The target was a DUF6970 domain-containing protein from Bacteroidota.

Target sequence: MRFLLFLFLSASISTNTCNPKPLPSSIPECIQLKIKALQKADLENPPGLVYSFTYNGKVAYFFNAPCCDQFSSLYDADCTLICHPEGGITGKGDGNCDDFLSTSTDKKLIWQDTRTSN

Starting minibinder sequence: VNQLELLLKYISPDELLKVILKKIKKYKKLVKTAKGKKRRKLYRRMYRMYRRYYRQIRRIIRRRRRAA

Computed backbone of the complex, before any changes:
Amino acid sequence: MRFLLFLFLSASISTNTCNPKPLPSSIPECIQLKIKALQKADLENPPGLVYSFTYNGKVAYFFNAPCCDQFSSLYDADCTLICHPEGGITGKGDGNCDDFLSTSTDKKLIWQDTRTSN
Amino acid sequence: VNQLELLLKYISPDELLKVILKKIKKYKKLVKTAKGKKRRKLYRRMYRMYRRYYRQIRRIIRRRRRAA
């Protein structure tokens, strides 16, 4: 006689993330391998930076361009190259995703090379 | 990646040649003023690359003039 109508509430506790340092825990393995390769290579100039974005409804991973006149690179979660959104000879990338800079959202720092030149 | 092949889809050979000449001058100066062997080696590599690009584009322009 009478089950309690139990609404189960997930107590959603908002974690306060005032510190932007914590990296997301669910980075694709192939992206992690690319970052590890950057860490083992000589420090780039400028130092390596990796961001995630939402682009065309999916997560994409942006790798900054090293010196000089090289492309940046944008990868999907399977590490398939989407495009080169910036950089190169003209500074305007490869022309294959001209809408990336204006339409992408949810920019998050994934990794930054913190080594200094000695 | 071969940036010339990509850029020639969107930029005329004549316009791209102007950009490349500016890059040649830039890297020639950077080689002369580079601090350290590592930077000078990089800038010399860039200089040589742009000189190759210049020759390739000049050949494209000559071929198009003869075909017209």
């Amino acid at each position: 006689m009478r089950f309690l109508l139990f609404l189960f509430l997930s107590a959603s506790i908002s974690t306060n993330t005032c510190n932007p340092k914590p990296l997301p825990s669910s980075i694709p393995e192939c992206i992690q391998l690319k970052i590890k390769a950057l860490q083992k290579a000589d420090l780039e100039n400028p130092p390596g930076l990796v961001y995630s974005f939402t682009y065309n409804g999916k997560v994409a991973y942006f790798f900054n361009a090293p010196c000089c006149d090289q492309f940046s690179s944008l990868y999907d979660a399977d590490c398939t190259l989407i495009c080169h959104p910036e950089g190169g000879i003209t500074g305007k990338g490869d022309g294959n995703c001209d809408d990336f800079l204006s339409t992408s959202t949810d920019k998050k720092l994934i990794w930054q090379d913190t080594r200094t030149s000695n | 990646v071969n940036q010339l092949e990509l850029l020639l889809k969107y930029i005329s050979p004549d316009e791209l040649l102007k950009v490349i000449l500016k890059k040649i001058k830039k890297y020639k100066k950077l080689v002369k003023t580079a601090k350290g062997k590592k930077r000078r080696k990089l800038y010399r590599r860039m200089y040589r690359m742009y000189r190759r690009y210049y020759r390739q584009i000049r050949r494209i322009i000559r071929r198009r003039r003869r075909a017209a």

All structures and binding outcomes described here were computed, and none was measured.

## Round 1

With p.Gln3Glu/p.Leu7Phe/p.Tyr53Lys, predicted binding suffered greatly relative to the starting design, the initial baseline. Binder Gln3 had hydrogen-bonded to the backbone of target Asp69 and Ile89, and all three original side chains had rested against that isoleucine. No reliable pose emerged, perhaps because the new charges suited this nonpolar surface poorly.

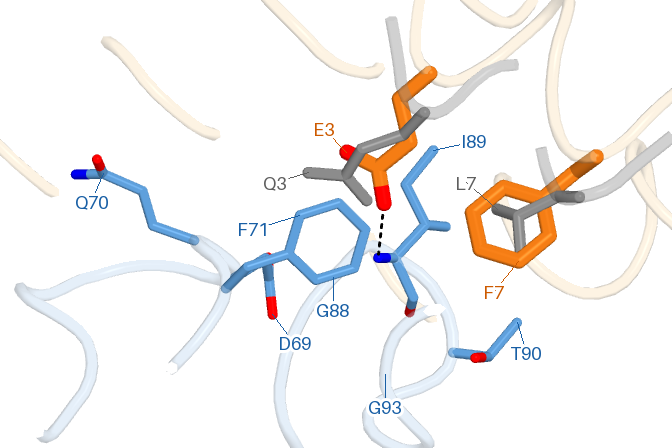
Replacements p.Gln3Glu/p.Leu7Phe (old side chains gray, new orange) with target Asp69, Phe71, Ile89 and Thr90 (blue). Each close-up shows one of several predicted models, with close polar atoms joined by dashes; the description keeps to bonds found in a majority of the models.

## Round 2

The modeled complex suggested that p.Leu7Asn left binding about unchanged, so the baseline stood. Binder Leu7 had packed against target Ile89 and Thr90, whereas Asn7 kept only the threonine and hydrogen-bonded to it. Polar gains may have offset lost packing, although contacts also shifted elsewhere.

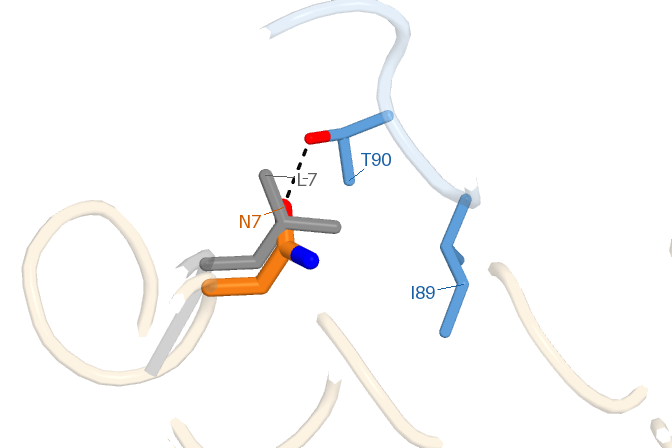
Replacement p.Leu7Asn with target Ile89 and Thr90, the old binder superimposed on the new pose.

## Round 3

Following p.Lys23Ala/p.Leu42Ala/p.Met46Asp, the target was predicted to be bound far worse than by the baseline. Binder Lys23 had formed a salt bridge with target Asp69, and binder Met46 had covered target Cys68 and Asp69. The variant could not be placed confidently. Removing a positive charge and adding a negative one beside an aspartate plausibly caused repulsion.

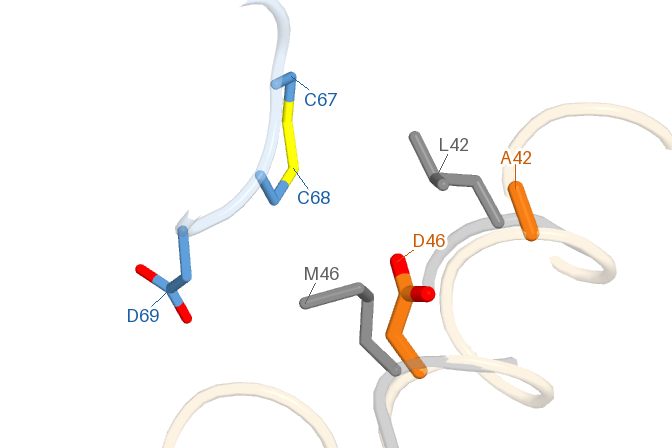
Replacements p.Leu42Ala/p.Met46Asp, overlaid on the earlier pose, with target Cys67, Cys68 and Asp69.

## Round 4

The p.Leu4Gln/p.Leu6Phe/p.Val19Leu variant performed worse than the baseline in the predictions. Binder Leu6 had leaned on target Phe71, but Phe6 merely grazed target Asp94, and binder Tyr53 lost its packing against target Ile89. The other replaced positions remained peripheral, so a poorly fitting ring was one possible cause.

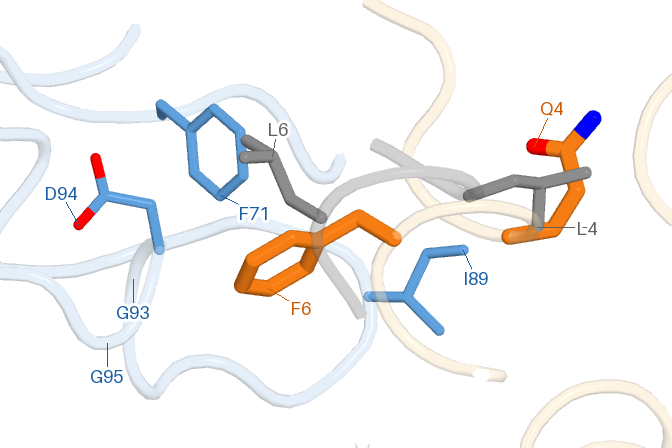
Replacements p.Leu4Gln/p.Leu6Phe with target Phe71, Ile89 and Asp94.

## Round 5

The p.Leu4Ala/p.Arg39Gln/p.Tyr53Ala variant was expected to bind less strongly than the baseline. Unlike tyrosine, binder Ala53 did not reach target Ile89, and binder Leu6 slipped off target Phe71. Since binder Leu4 and Arg39 had made only glancing contacts, reduced nonpolar packing seemed the likelier explanation.

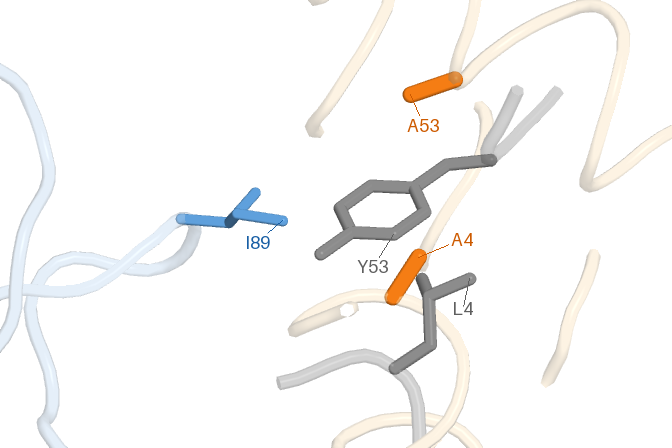
Replacements p.Leu4Ala/p.Tyr53Ala with target Ile89.

## Round 6

With p.Leu6Gln/p.Tyr43Ser/p.Met46Tyr, computed binding fell far below the baseline. Binder Leu6 had contacted target Phe71, while binder Met46 and, faintly, Tyr43 had met target Cys68. Polar glutamine or bulky tyrosine might have disrupted this packing, but without a dependable pose the cause remained uncertain.

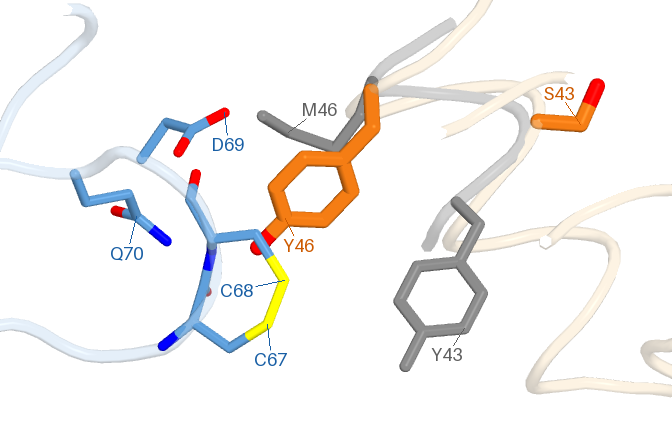
Replacements p.Tyr43Ser/p.Met46Tyr, overlaid on the earlier pose, with target Cys67 through Gln70.

## Round 7

The model suggested that p.Leu6Ile tightened binding, and this variant became the baseline. Binder Ile6 preserved leucine's contact with target Phe71 and also reached target Asp94. Isoleucine matches leucine in size but branches nearer the backbone, so the gain probably reflected shape.

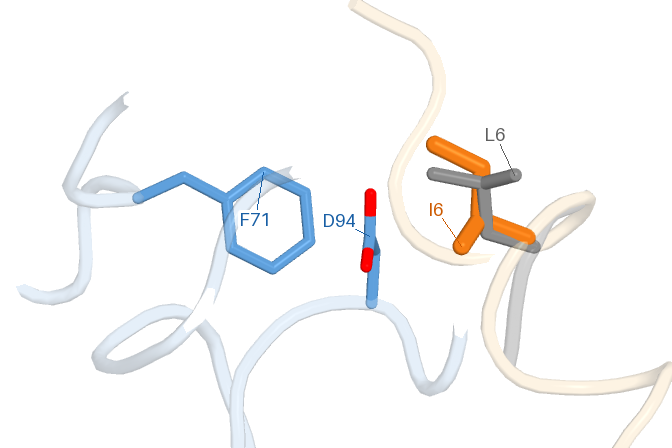
Replacement p.Leu6Ile with target Phe71 and Asp94.

## Round 8

After p.Ile6Met/p.Leu16Gln/p.Tyr53Phe, the target was predicted to be held less well than by the new baseline. Binder Met6 and Phe53 retained their predecessors' partners, while binder Gln16 lost a marginal contact with target Ile89. Elsewhere, binder Leu7 and Tyr50 stopped packing against target Thr90 and Asp69, respectively, suggesting an indirect effect on fit.

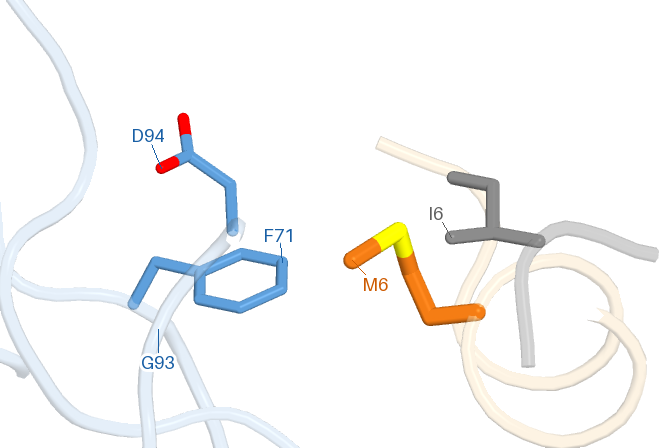
Replacement p.Ile6Met with target Phe71, Gly93 and Asp94, the old binder superimposed on the new pose.

## Round 9

Against the target, p.Leu4Lys/p.Lys23Gln performed far worse than the baseline in the model. No trustworthy pose was found. Neutral glutamine could not reproduce the salt bridge from binder Lys23 to target Asp69, a likely cost, although the new charge at binder position 4, formerly near target Ile89, may have contributed.

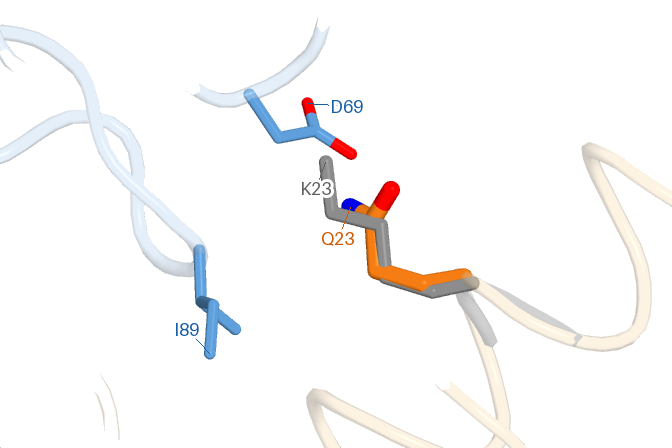
Replacement p.Lys23Gln, overlaid on the earlier pose, with target Asp69 and Ile89.

## Round 10

The p.Lys22Leu variant was expected to bind about as strongly as the baseline and was not retained. Neither side chain at binder position 22 engaged the target steadily, which probably explained why this charge was dispensable. Binder Val1 lost contact with target Phe71 at no evident cost.

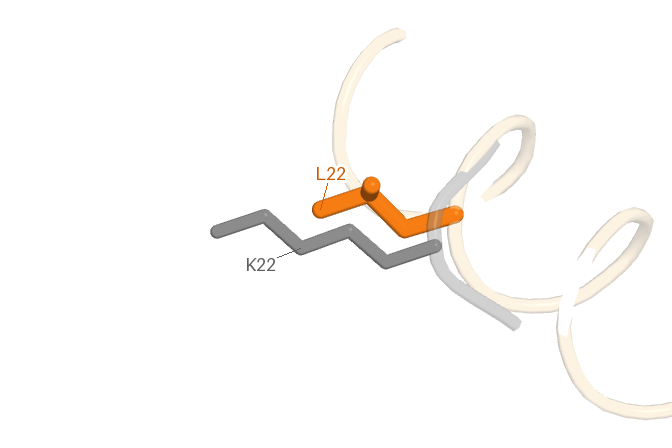
Replacement p.Lys22Leu, with no target residue near enough to draw.

## Round 11

With p.Leu4Gly/p.Ile11Phe/p.Leu16Asn, predicted binding suffered severely against the baseline. Binder Leu4 and Leu16 had only brushed target Ile89, as binder Ile11 had target Thr90, and the variant lacked a credible pose. Contacts therefore explained little, although glycine and asparagine, both poor helix formers, might have destabilized the binder.

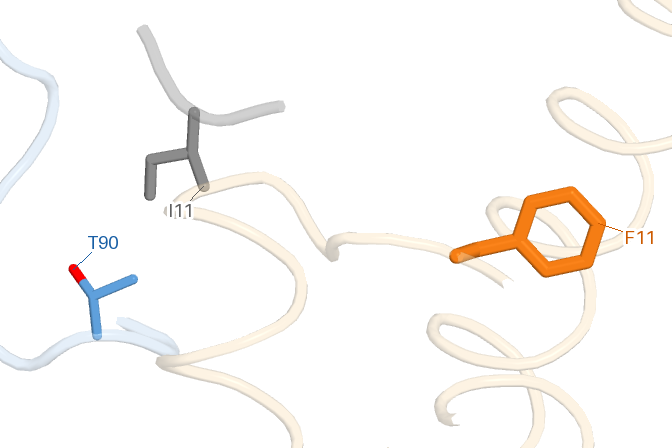
Replacement p.Ile11Phe, overlaid on the earlier pose, with target Thr90.

## Round 12

The modeled complex indicated that p.Tyr10Lys/p.Lys29Arg tightened binding, and both replacements joined the baseline. Binder Lys10 kept tyrosine's hydrogen bond to target Asn96 without its packing against target Asp94 and Gly95, while binder Val19 settled onto target Ile89. Lysine may have suited the acidic neighborhood, but its effect was not separated from that of binder Arg29, which made no lasting contact.

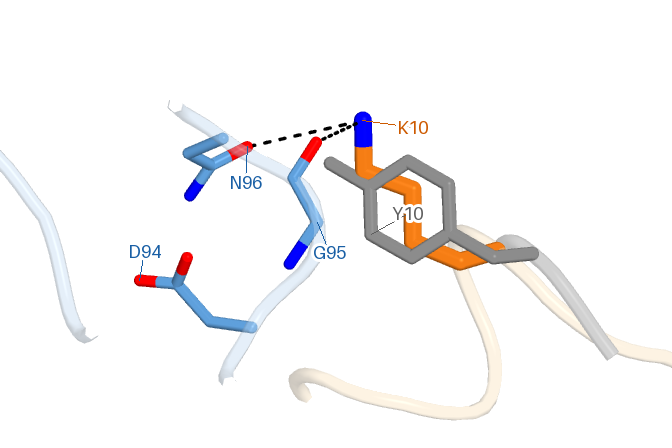
Replacement p.Tyr10Lys with target Asp94, Gly95 and Asn96.

## Round 13

Following p.Val1Gln/p.Leu4Ile/p.Tyr54Ala, the target was predicted to be bound better than by the baseline, and all three replacements were carried forward. Binder position 1 gave up its contact with target Phe71, position 4 still skimmed target Ile89, and position 54 stayed outside the interface. These contacts did not explain the gain.

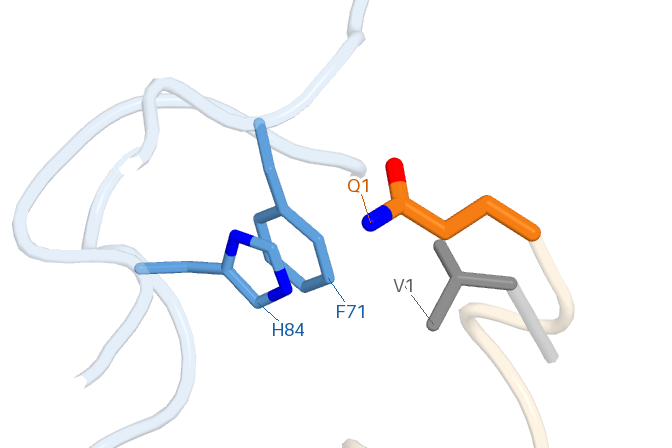
Replacement p.Val1Gln with target Phe71 and His84.

## Round 14

The p.Ile6Tyr/p.Leu42Gln/p.Tyr53Trp variant performed worse than the baseline in the predictions. Binder Tyr6 and Trp53 lost the packing against target Phe71 and Ile89, respectively, and binder Lys10 no longer hydrogen-bonded to target Asn96. The larger rings may have shifted the binder, at a cost that new contacts elsewhere did not repay.

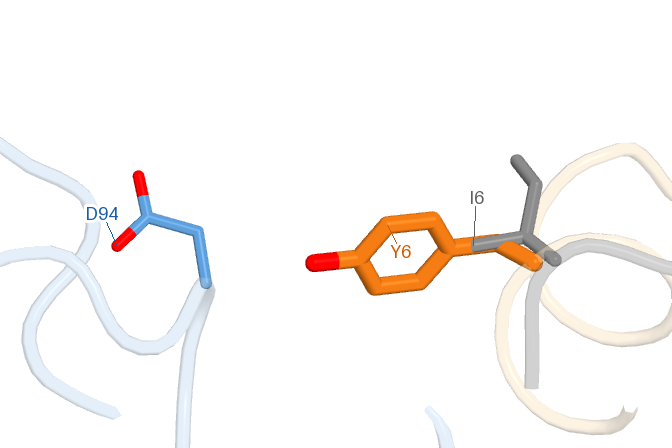
Replacement p.Ile6Tyr with target Asp94, the old binder superimposed on the new pose.

## Round 15

The p.Gln1Glu/p.Lys23Glu/p.Lys26Leu variant was expected to bind far less strongly than the baseline. Binder Glu23 put a negative charge beside target Asp69 in place of the salt bridge, and binder Tyr27 stopped packing there. Because the other replaced positions made no steady contact, charge reversal was the most plausible cause.

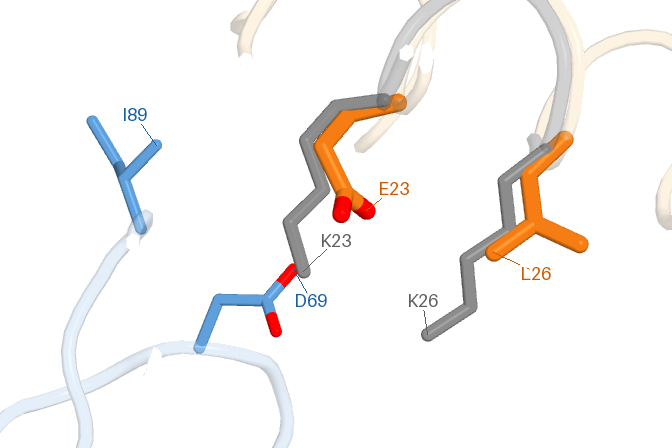
Replacements p.Lys23Glu/p.Lys26Leu with target Asp69 and Ile89.

## Round 16

With p.Gln3Glu/p.Lys10His/p.Ile20Leu, modeled binding dropped far below the baseline. Binder Glu3 kept glutamine's packing but lost the hydrogen bond to the backbone of target Asp69, possibly because a carboxylate cannot donate one. Binder His10 bonded to the backbone of target Asp94 instead of to Asn96, and binder Ile6 left target Phe71. Closer contact between binder Leu20 and target Ile89 did not compensate.

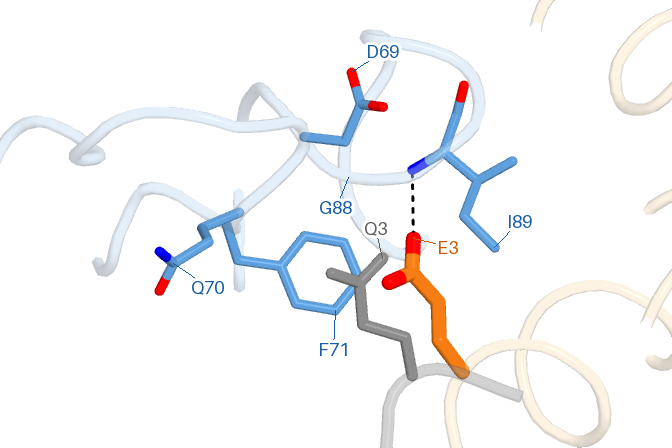
Replacement p.Gln3Glu with target Asp69, Phe71, Gly88 and Ile89.

## The final design

The best design carried p.Val1Gln/p.Leu4Ile/p.Leu6Ile/p.Tyr10Lys/p.Lys29Arg/p.Tyr54Ala. Its interface was modeled with confidence, and its predicted binding was far better than that of the starting design.

Final sequence: QNQIEILLKKISPDELLKVILKKIKKYKRLVKTAKGKKRRKLYRRMYRMYRRYARQIRRIIRRRRRAA

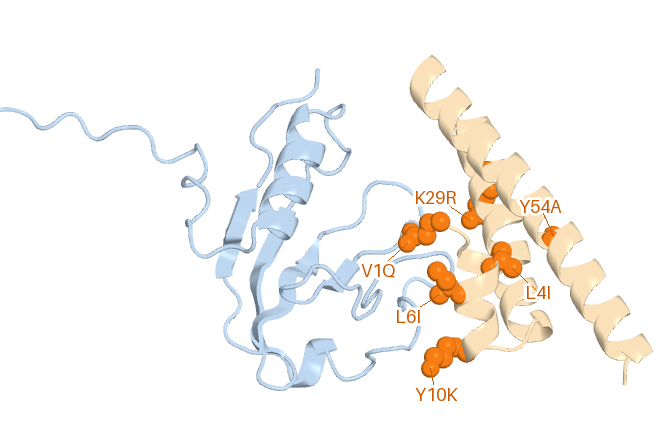
The final complex, with the target pale blue, the binder pale orange and side chains differing from the start as orange spheres.

The predictions favored a binder that gripped the target's loops at Asp69 and Ile89. Target Asp69 was met by a positive charge from binder Lys23, hydrogen bonds from binder Tyr27 and Tyr50, and packing from flexible binder Met46. Target Ile89 was surrounded by the nonpolar surfaces of binder Leu7, Val19, Tyr50 and Tyr53, while the neutral amide of binder Gln3 bridged the backbones of both loops. Alongside, the models favored branched, aliphatic binder Ile6 against target Phe71 and a hydrogen bond from binder Lys10 to target Asn96.

The predictions disfavored variants that removed the positive charge at binder position 23, placed acids at 3 or 46, put aromatic rings at 6, or replaced Tyr53. Those replacements always came with others, so their individual costs remained inferences.